Scientist: The target is a eukaryotic peptidylprolyl isomerase.

Target sequence: MVERETQAEMDRGVTIENRSGGDGKTFPKKGDKVTIHYVGTLLDGTQFDSSRDRNDPFVTEIGVGKVIKGWDEGVPQLSVGERATLVATPDYAYGSRGFPPVIPANSTLKFDVELISIN

Starting minibinder sequence: ERITLKNVDEFIQLYKETGLRDYIRNFLYISITYAKRLIREADPSDTDLIEESKMVIKRLEAFIEAII

The predicted pose of the binder on its target:
Amino acid sequence: MVERETQAEMDRGVTIENRSGGDGKTFPKKGDKVTIHYVGTLLDGTQFDSSRDRNDPFVTEIGVGKVIKGWDEGVPQLSVGERATLVATPDYAYGSRGFPPVIPANSTLKFDVELISIN
Amino acid sequence: ERITLKNVDEFIQLYKETGLRDYIRNFLYISITYAKRLIREADPSDTDLIEESKMVIKRLEAFIEAII
């Protein structure tokens, strides 16, 4: 059961883990403005960013290519109030380029996200 | 492995050229967090790393404030 879901999510380049909360009803649509808190880590646990540490929730239009593909495809699967871990493959993150030295080439990234609000 | 002032110039130029403002703005915050960690974890005797990282942070913070 878990293997089938994990394989399907890896085929899409983003996996959603540790889901909790959310209203189960209200999901972002393409073009919606979403407000998100997140903590981003490399696979080894190194934190590379946290909107929570800045006390500054991130606001973006979702599903339209303004953020990494892992967010564009993963965040719309969360309902308002939901927390989850998005695990994005390099192709769904910063790819072979990365942003060295901060994000190495070919990095899989994890994001502990909370969907705070839509619009 | 440090963020250099040349890297900062490249990040700012990418912001100006691409119109991916949310994506690049967020990455500028990531870069500040990274540089602060390098300073916190650095050998105190590595003064070149520490001083460049402080200059990187100052320049990134100033740029972010100018575009917000």
């Amino acid at each position: 059961m878990v293997e089938r879901e994990t394989q399907a999510e890896m085929d899409r380049g983003v996996t959603i883990e540790n889901r909790s909360g959310g209203d189960g009803k209200t999901f972002p649509k393409k073009g919606d403005k979403v407000t998100i808190h997140y903590v981003g880590t490399l696979l080894d646990g190194t934190q590379f960013d946290s909107s929570r540490d800045r006390n500054d929730p991130f606001v973006t239009e979702i599903g339209v290519g303004k953020v990494i593909k892992g967010w564009d495809e993963g965040v719309p699967q969360l309902s308002v109030g939901e927390r989850a871990t998005l695990v994005a493959t390099p192709d769904y993150a910063y790819g072979s380029r990365g942003f060295p030295p901060v994000i190495p080439a070919n990095s899989t990234l994890k994001f502990d996200v909370e969907l705070i609000s839509i619009n | 492995e440090r963020i250099t002032l040349k890297n900062v110039d490249e990040f700012i130029q990418l912001y100006k050229e691409t119109g991916l403002r949310d994506y690049i703005r967020n990455f500028l915050y990531i870069s500040i967090t990274y540089a602060k960690r390098l300073i916190r974890e650095a050998d105190p005797s590595d003064t070149d790393l520490i001083e460049e990282s402080k200059m990187v942070i100052k320049r990134l913070e100033a740029f972010i404030e100018a575009i917000i």

None of these binders has been made or assayed, so structures and binding effects alike are computed predictions.

What do Y23R and Y29L do together in the binder's second helix?

Colleague: They are expected to hurt. Neither the starting design nor the mutant has a reliable placement on the target, so contacts can't explain the cost of replacing these tyrosines. The start remains the baseline.

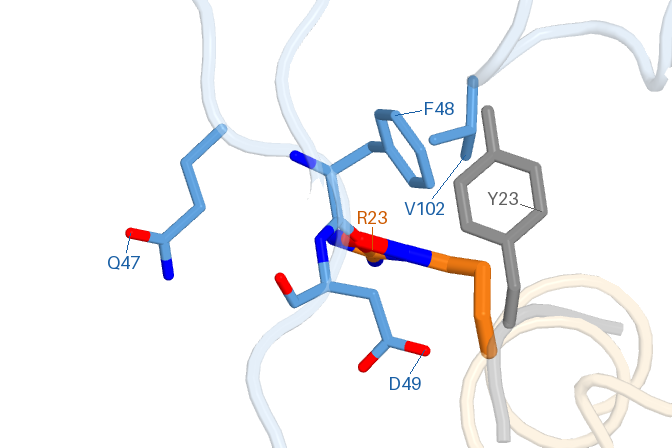
Y23R is shown with the old binder laid onto the new pose, the old side chain gray, the new one orange, and target Q47, F48, D49 and V102 blue. Throughout, dashed lines are the polar contacts of just the one model drawn; a bond that most other predictions lack is treated as absent in the text.

Scientist: What about F11L in the binder's first helix, with I68R at its C-terminus?

Colleague: That gives a far better predicted binder, and both mutations enter the baseline. The binder now takes a defined position, with L11 against target F99, while its R68 makes no lasting contact. Leucine may fit beside that aromatic ring better than the bulkier phenylalanine, but the two mutations' contributions can't be separated.

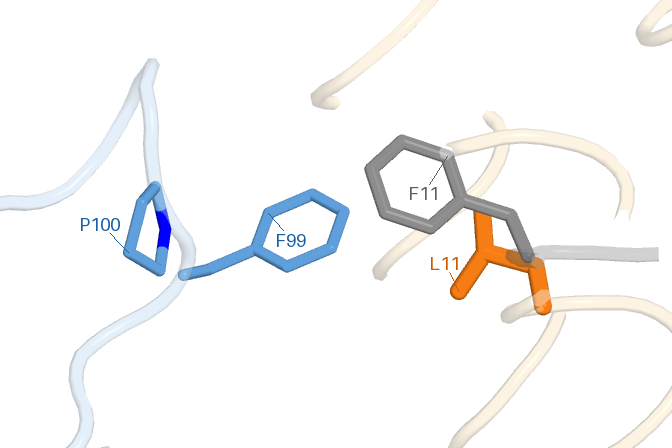
Binder mutation F11L is shown with target F99 and P100.

Scientist: How does Y29R, in the second helix, fare?

Colleague: It is predicted to be harmful, so Y29 stays. The tyrosine rests against target R54 and F58. Arginine forms a salt bridge with target D49, but gives up that packing and brings a positive charge close to R54. Binder D22 and R25 also leave F58. These costs seem to outweigh the salt bridge and some new packing on target P101 and V102.

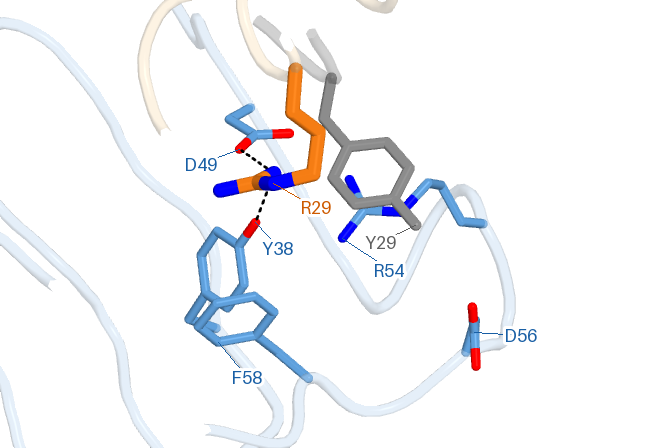
Binder mutation Y29R appears among target D49, R54 and F58.

Scientist: And Y23Q on its own?

Colleague: It is expected to hurt badly, and the baseline stands. Binder Y23 lies against target V67 and Y94, and its backbone hydrogen-bonds to that of target K66. With glutamine, the binder can't be placed reliably. Glutamine has the same backbone groups, so the likely loss is the ring's broad packing surface.

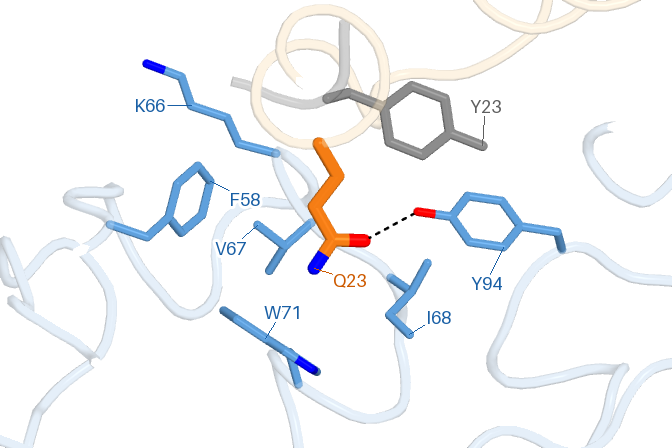
Binder mutation Y23Q is drawn with target K66, V67, I68 and Y94.

Scientist: What happens a helical turn along, with N26F?

Colleague: The mutant is a poorer predicted binder and is set aside. Binder N26 touches target F58, whereas phenylalanine reaches an aromatic pocket formed by target Y38, F58, W71, Y94 and F111. However, binder D22 loses target F58, and binder I30 loses target Y94. The ring may fill the pocket at the expense of its neighbours' fit.

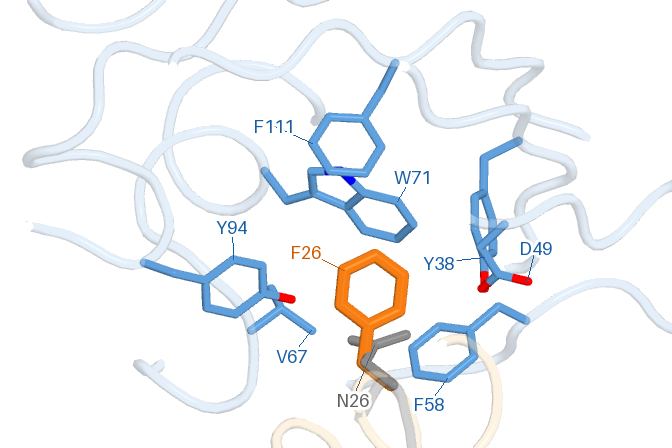
Binder mutation N26F is shown amid target Y38, F58, W71, Y94 and F111.

Scientist: Suppose the same helix takes F27L and I30A.

Colleague: The pair is expected to help greatly, and both join the baseline. L27 keeps the phenylalanine's contacts with target Y94 and F99. A30 touches only target F48, where isoleucine also reached D49, Y94, F99 and V102. New hydrogen bonds link the binder's D22 backbone to the target's K66 backbone, its Y23 backbone to target Y94, and its R25 to the target's V59 backbone. Smaller side chains may let the helix settle more snugly, though neither mutation can be credited alone.

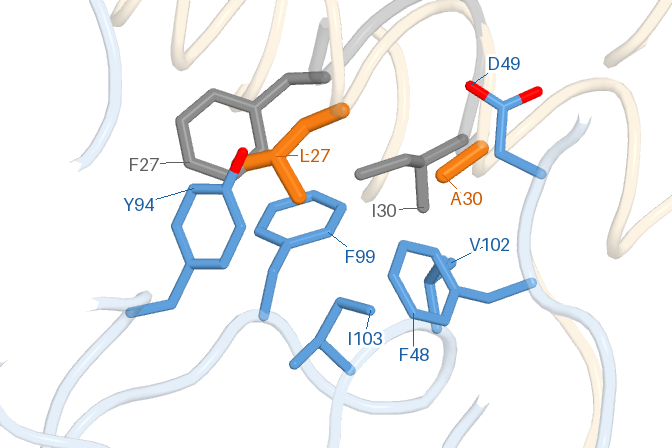
Binder mutations I30A and F27L appear with target F48, Y94, F99 and V102.

Scientist: What do L11P and N26Y do to that baseline?

Colleague: They are predicted to be very harmful, and neither is kept. In the baseline, L11 meets target F99, while N26 hydrogen-bonds to target Y38 and touches F58 and W71. The mutant has no dependable binding geometry. Proline lacks the backbone NH that a helix uses for hydrogen bonding, and tyrosine may crowd the pocket; either could be responsible.

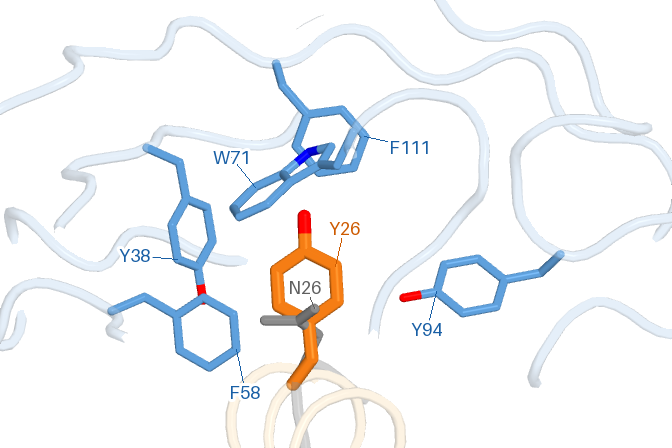
Binder mutation N26Y is drawn among target Y38, F58 and W71.

Scientist: How about R25I with A30P?

Colleague: That makes a much poorer predicted binder, so the baseline holds. Binder R25 lies on target F58 and bonds to the V59 backbone, and binder A30 touches target F48. After the mutations, the binder's position is uncertain. Isoleucine's side chain can't donate that hydrogen bond, and proline probably distorts the main contact helix.

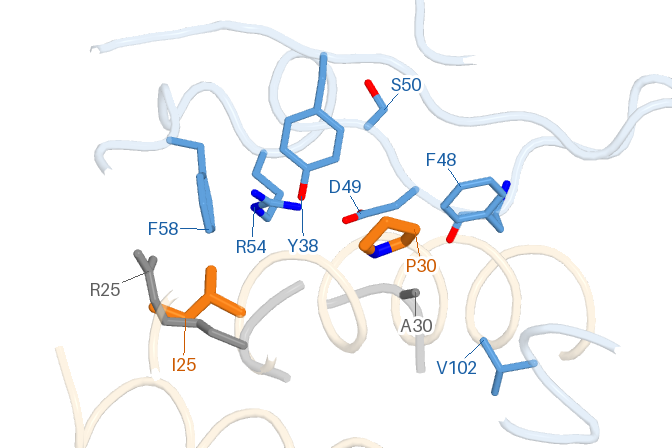
Binder mutations A30P and R25I, laid onto the earlier design's pose, are shown with target F48, D49 and F58.

Scientist: And L27S with R37W?

Colleague: They are expected to hurt severely and are dropped. Binder L27 sits against target Y94 and F99, and binder R37 hydrogen-bonds to the backbone of target Q47. No trustworthy arrangement emerges for the mutant. Serine is probably too small and polar to cover those rings, and tryptophan may be unable to reproduce arginine's long, flexible reach.

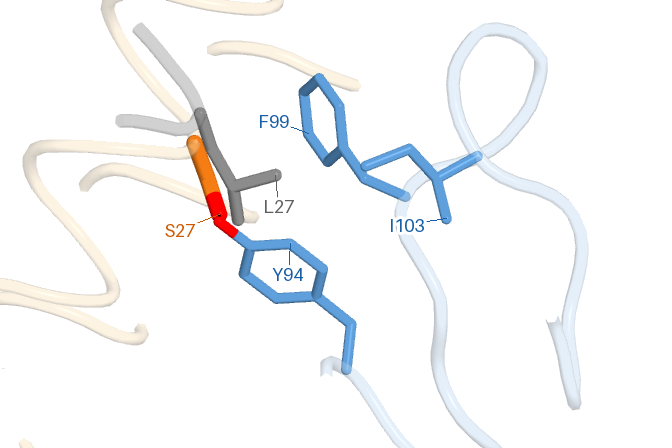
Binder mutation L27S appears beside target Y94, F99 and I103.

Scientist: What comes of R21E and Y23D, early in the second helix?

Colleague: They are predicted to be strongly harmful, leaving the baseline unchanged. Binder R21 hydrogen-bonds to the backbone of target G65, while glutamate only grazes G65 and K66. Binder D23 keeps its backbone bonds to target K66 and Y94 and touches target V67, I68 and Y94. Those contacts look intact, but a carboxylate against largely nonpolar groups probably pays a price for shedding water. The lost G65 bond may matter too.

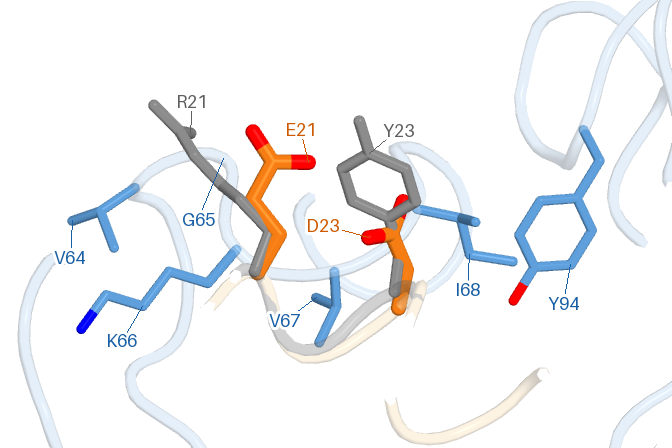
Binder mutations Y23D and R21E are shown with target G65, K66, V67, I68 and Y94.

Scientist: What does E65K do in the binder's third helix?

Colleague: It is predicted to be harmless, with no real gain, so the baseline keeps E65. Neither side chain makes a persistent contact with the target, which probably explains why reversing the charge matters so little.

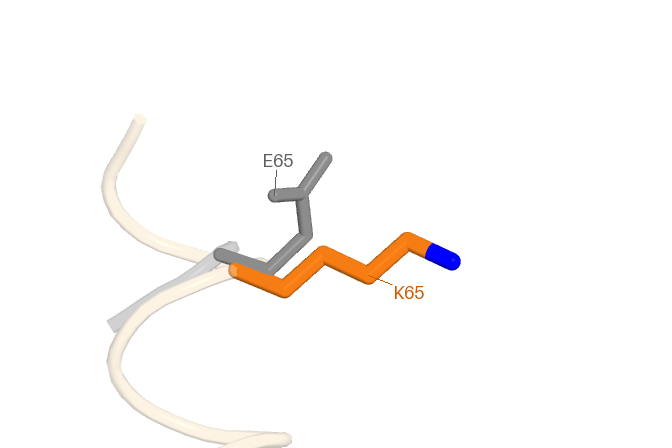
Binder mutation E65K is shown with no target residue near enough to draw.

Scientist: What if Y29R is combined with Y34R?

Colleague: The result is a far poorer predicted binder, and both tyrosines stay. R34 still touches target P101 and V102, as Y34 does. R29 again puts like charge beside target R54, this time without a salt bridge, and the ring's packing on R54 and F58 is gone. Binder R25 loses target F58 and V59, and binder A30 loses target F48. That fits the earlier Y29R result, though Y34R may add to the damage.

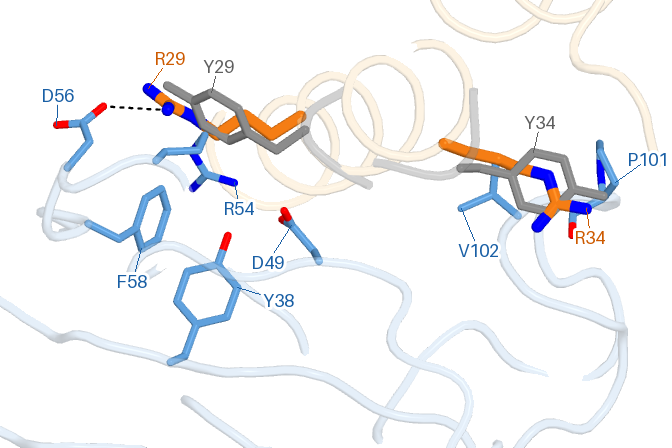
Binder mutations Y29R and Y34R are drawn with target R54, F58, P101 and V102.

Scientist: How does N26W do alone?

Colleague: It is expected to hurt a great deal, so N26 remains. Tryptophan contacts target F58, V67, I68, W71 and F111, but forfeits asparagine's hydrogen bond to target Y38. That loss, or the strain of accommodating a rigid double ring, may outweigh the extra hydrophobic contact.

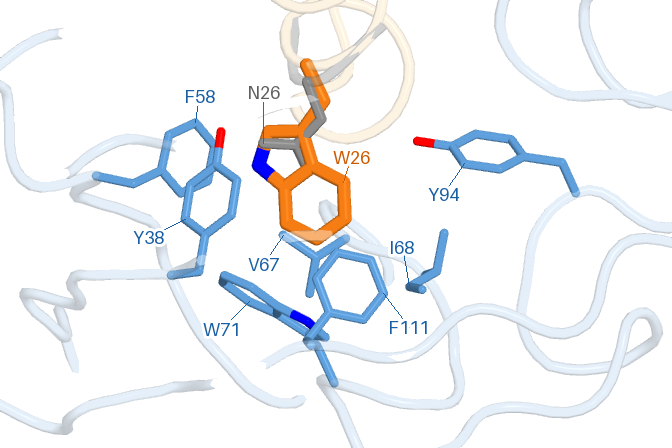
Binder mutation N26W appears among target Y38, F58, V67, I68, W71 and F111.

Scientist: And N26F together with R25Y?

Colleague: The pair is predicted to be roughly neutral and isn't adopted. Y25 keeps contact with target F58 but lacks the bond to V59. F26 touches target Y38, F58 and W71, with no hydrogen bond to Y38. The backbone bonds from binder D22 to target K66 and binder Y23 to target Y94 also go. Aromatic packing may offset these losses. N26F is unfavorable in the earlier mutant, but both the baseline and position 25 differ here, so the contrast can't be assigned to R25Y.

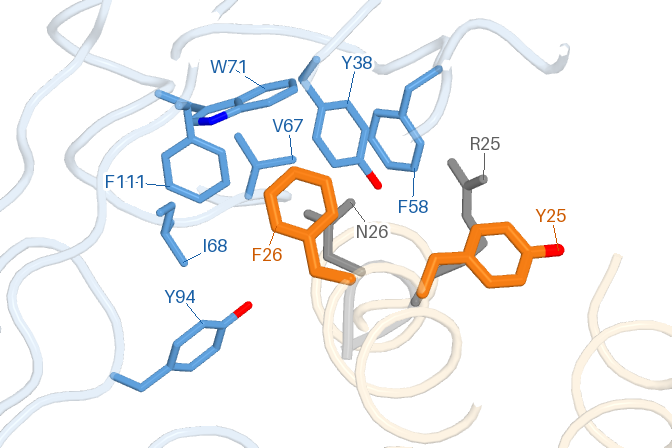
Binder mutations N26F and R25Y are shown with target Y38, F58 and W71.

Scientist: What about R25F with L27I?

Colleague: They are expected to hurt, and the baseline stays. F25 only brushes target F58 and can't make arginine's bond to V59. I27 still meets target Y94 and F99, though its branching near the backbone suits a helix less well. Binder L14 and Y23 gain contact with F99, but binder D22 and R37 lose their bonds to target K66 and Q47, respectively, suggesting a less favorable seating of the helix.

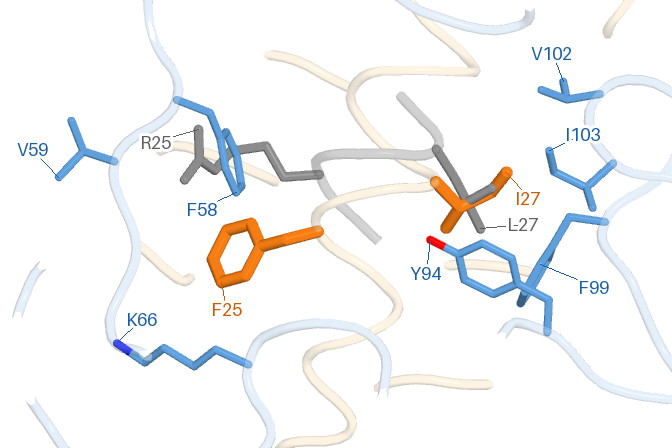
Binder mutations L27I and R25F are drawn with target F58, V59, Y94 and F99.

Scientist: How do L11Q and Y29F fare?

Colleague: They are predicted to be very harmful and are not retained. Q11 still touches target F99, but offers it a polar amide. F29 keeps target R54 and loses F58, which binder R25 also leaves. The bonds from binder D22 to target K66 and binder Y23 to target Y94 disappear. Leucine's nonpolar surface, tyrosine's hydroxyl, or both may be important.

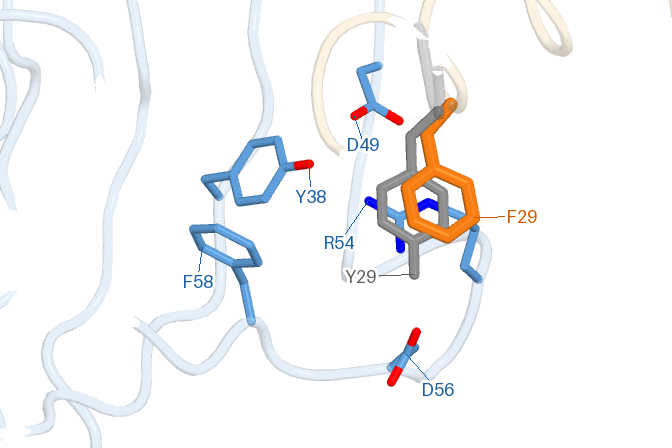
Binder mutation Y29F appears beside target D49, R54, D56 and F58.

Scientist: What is the effect of N26M with S31R?

Colleague: Predicted binding is about the same, so the baseline carries on. Flexible M26 fits against target Y38, F58, W71 and F111, without asparagine's hydrogen bond. Binder position 31 only skims the surface around target F99 and V102 with either side chain. Binder L14 and Y23 gain packing on F99, while binder D22, Y23 and R25 lose bonds to target K66, Y94 and V59, respectively. Gains and losses appear to cancel.

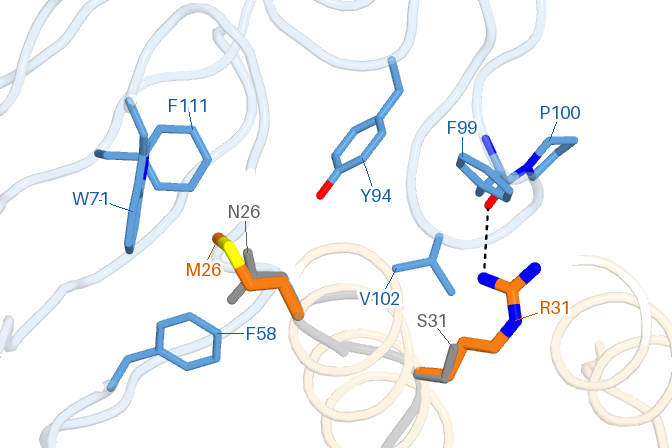
Binder mutations N26M and S31R are shown with target F58, W71, F99, P100, V102 and F111.

Scientist: And L28A, in the second helix?

Colleague: It is predicted to be very helpful, and the mutant becomes the baseline. Neither leucine nor alanine has a stable target contact here, and those same bonds from binder D22, Y23 and R25 are lost, so the contacts don't explain the gain. A change in how the binder's own helices fit together is one possibility.

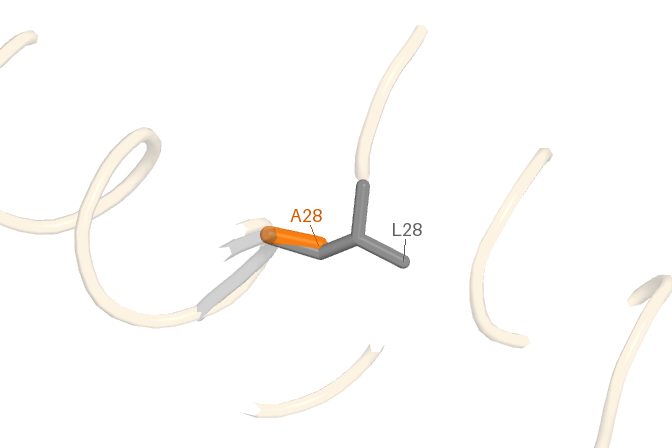
Binder mutation L28A is shown with no target residue within drawing range.

Scientist: Which design comes out best overall?

Colleague: The one carrying F11L, F27L, L28A, I30A and I68R. It is a far better predicted binder than the start, with a confidently modelled interface.

Its sequence is: ERITLKNVDELIQLYKETGLRDYIRNLAYASITYAKRLIREADPSDTDLIEESKMVIKRLEAFIEAIR

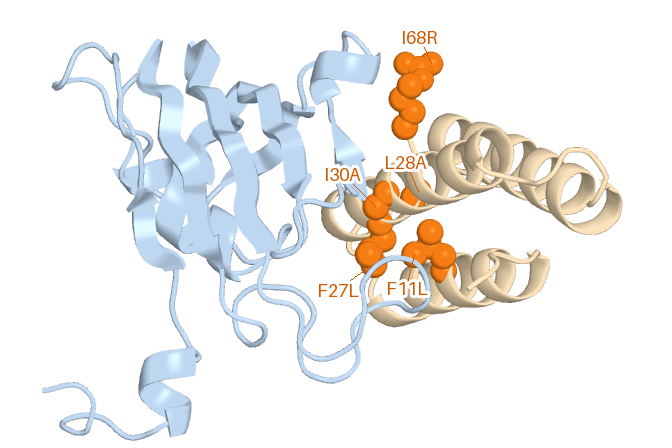
The whole complex shows the target in pale blue and the binder in pale orange, with side chains that differ from the start as orange spheres.

Scientist: So what does this target want from a binder?

Colleague: The predictions favor a helix laid across its aromatic pocket, with tyrosines around the edge: binder Y23 on target I68 and Y94, with a backbone bond to K66; binder Y29 on target R54 and F58; and binder Y34 on target P101 and V102. They favor modest nonpolar side chains nearby, with binder L11 and L27 on target F99 and binder A30 on target F48, plus alanine at binder position 28, off the interface.

Polar residues complete the site. Binder D22 hydrogen-bonds to target T60, and binder R37 to the target's Q47 backbone. Binder R25 rests on target F58, and binder T33 on target F48 and D49. At binder position 26, facing target F58 and W71, asparagine suffices; methionine and phenylalanine only break even in particular pairs.

The predictions argue against tryptophan at binder position 26, glutamine or charged residues at 23, arginine at 29 beside target R54, and proline within the helices, though some of that evidence comes from paired mutations. Overall, they favor side chains that fit over those that simply touch more of the target.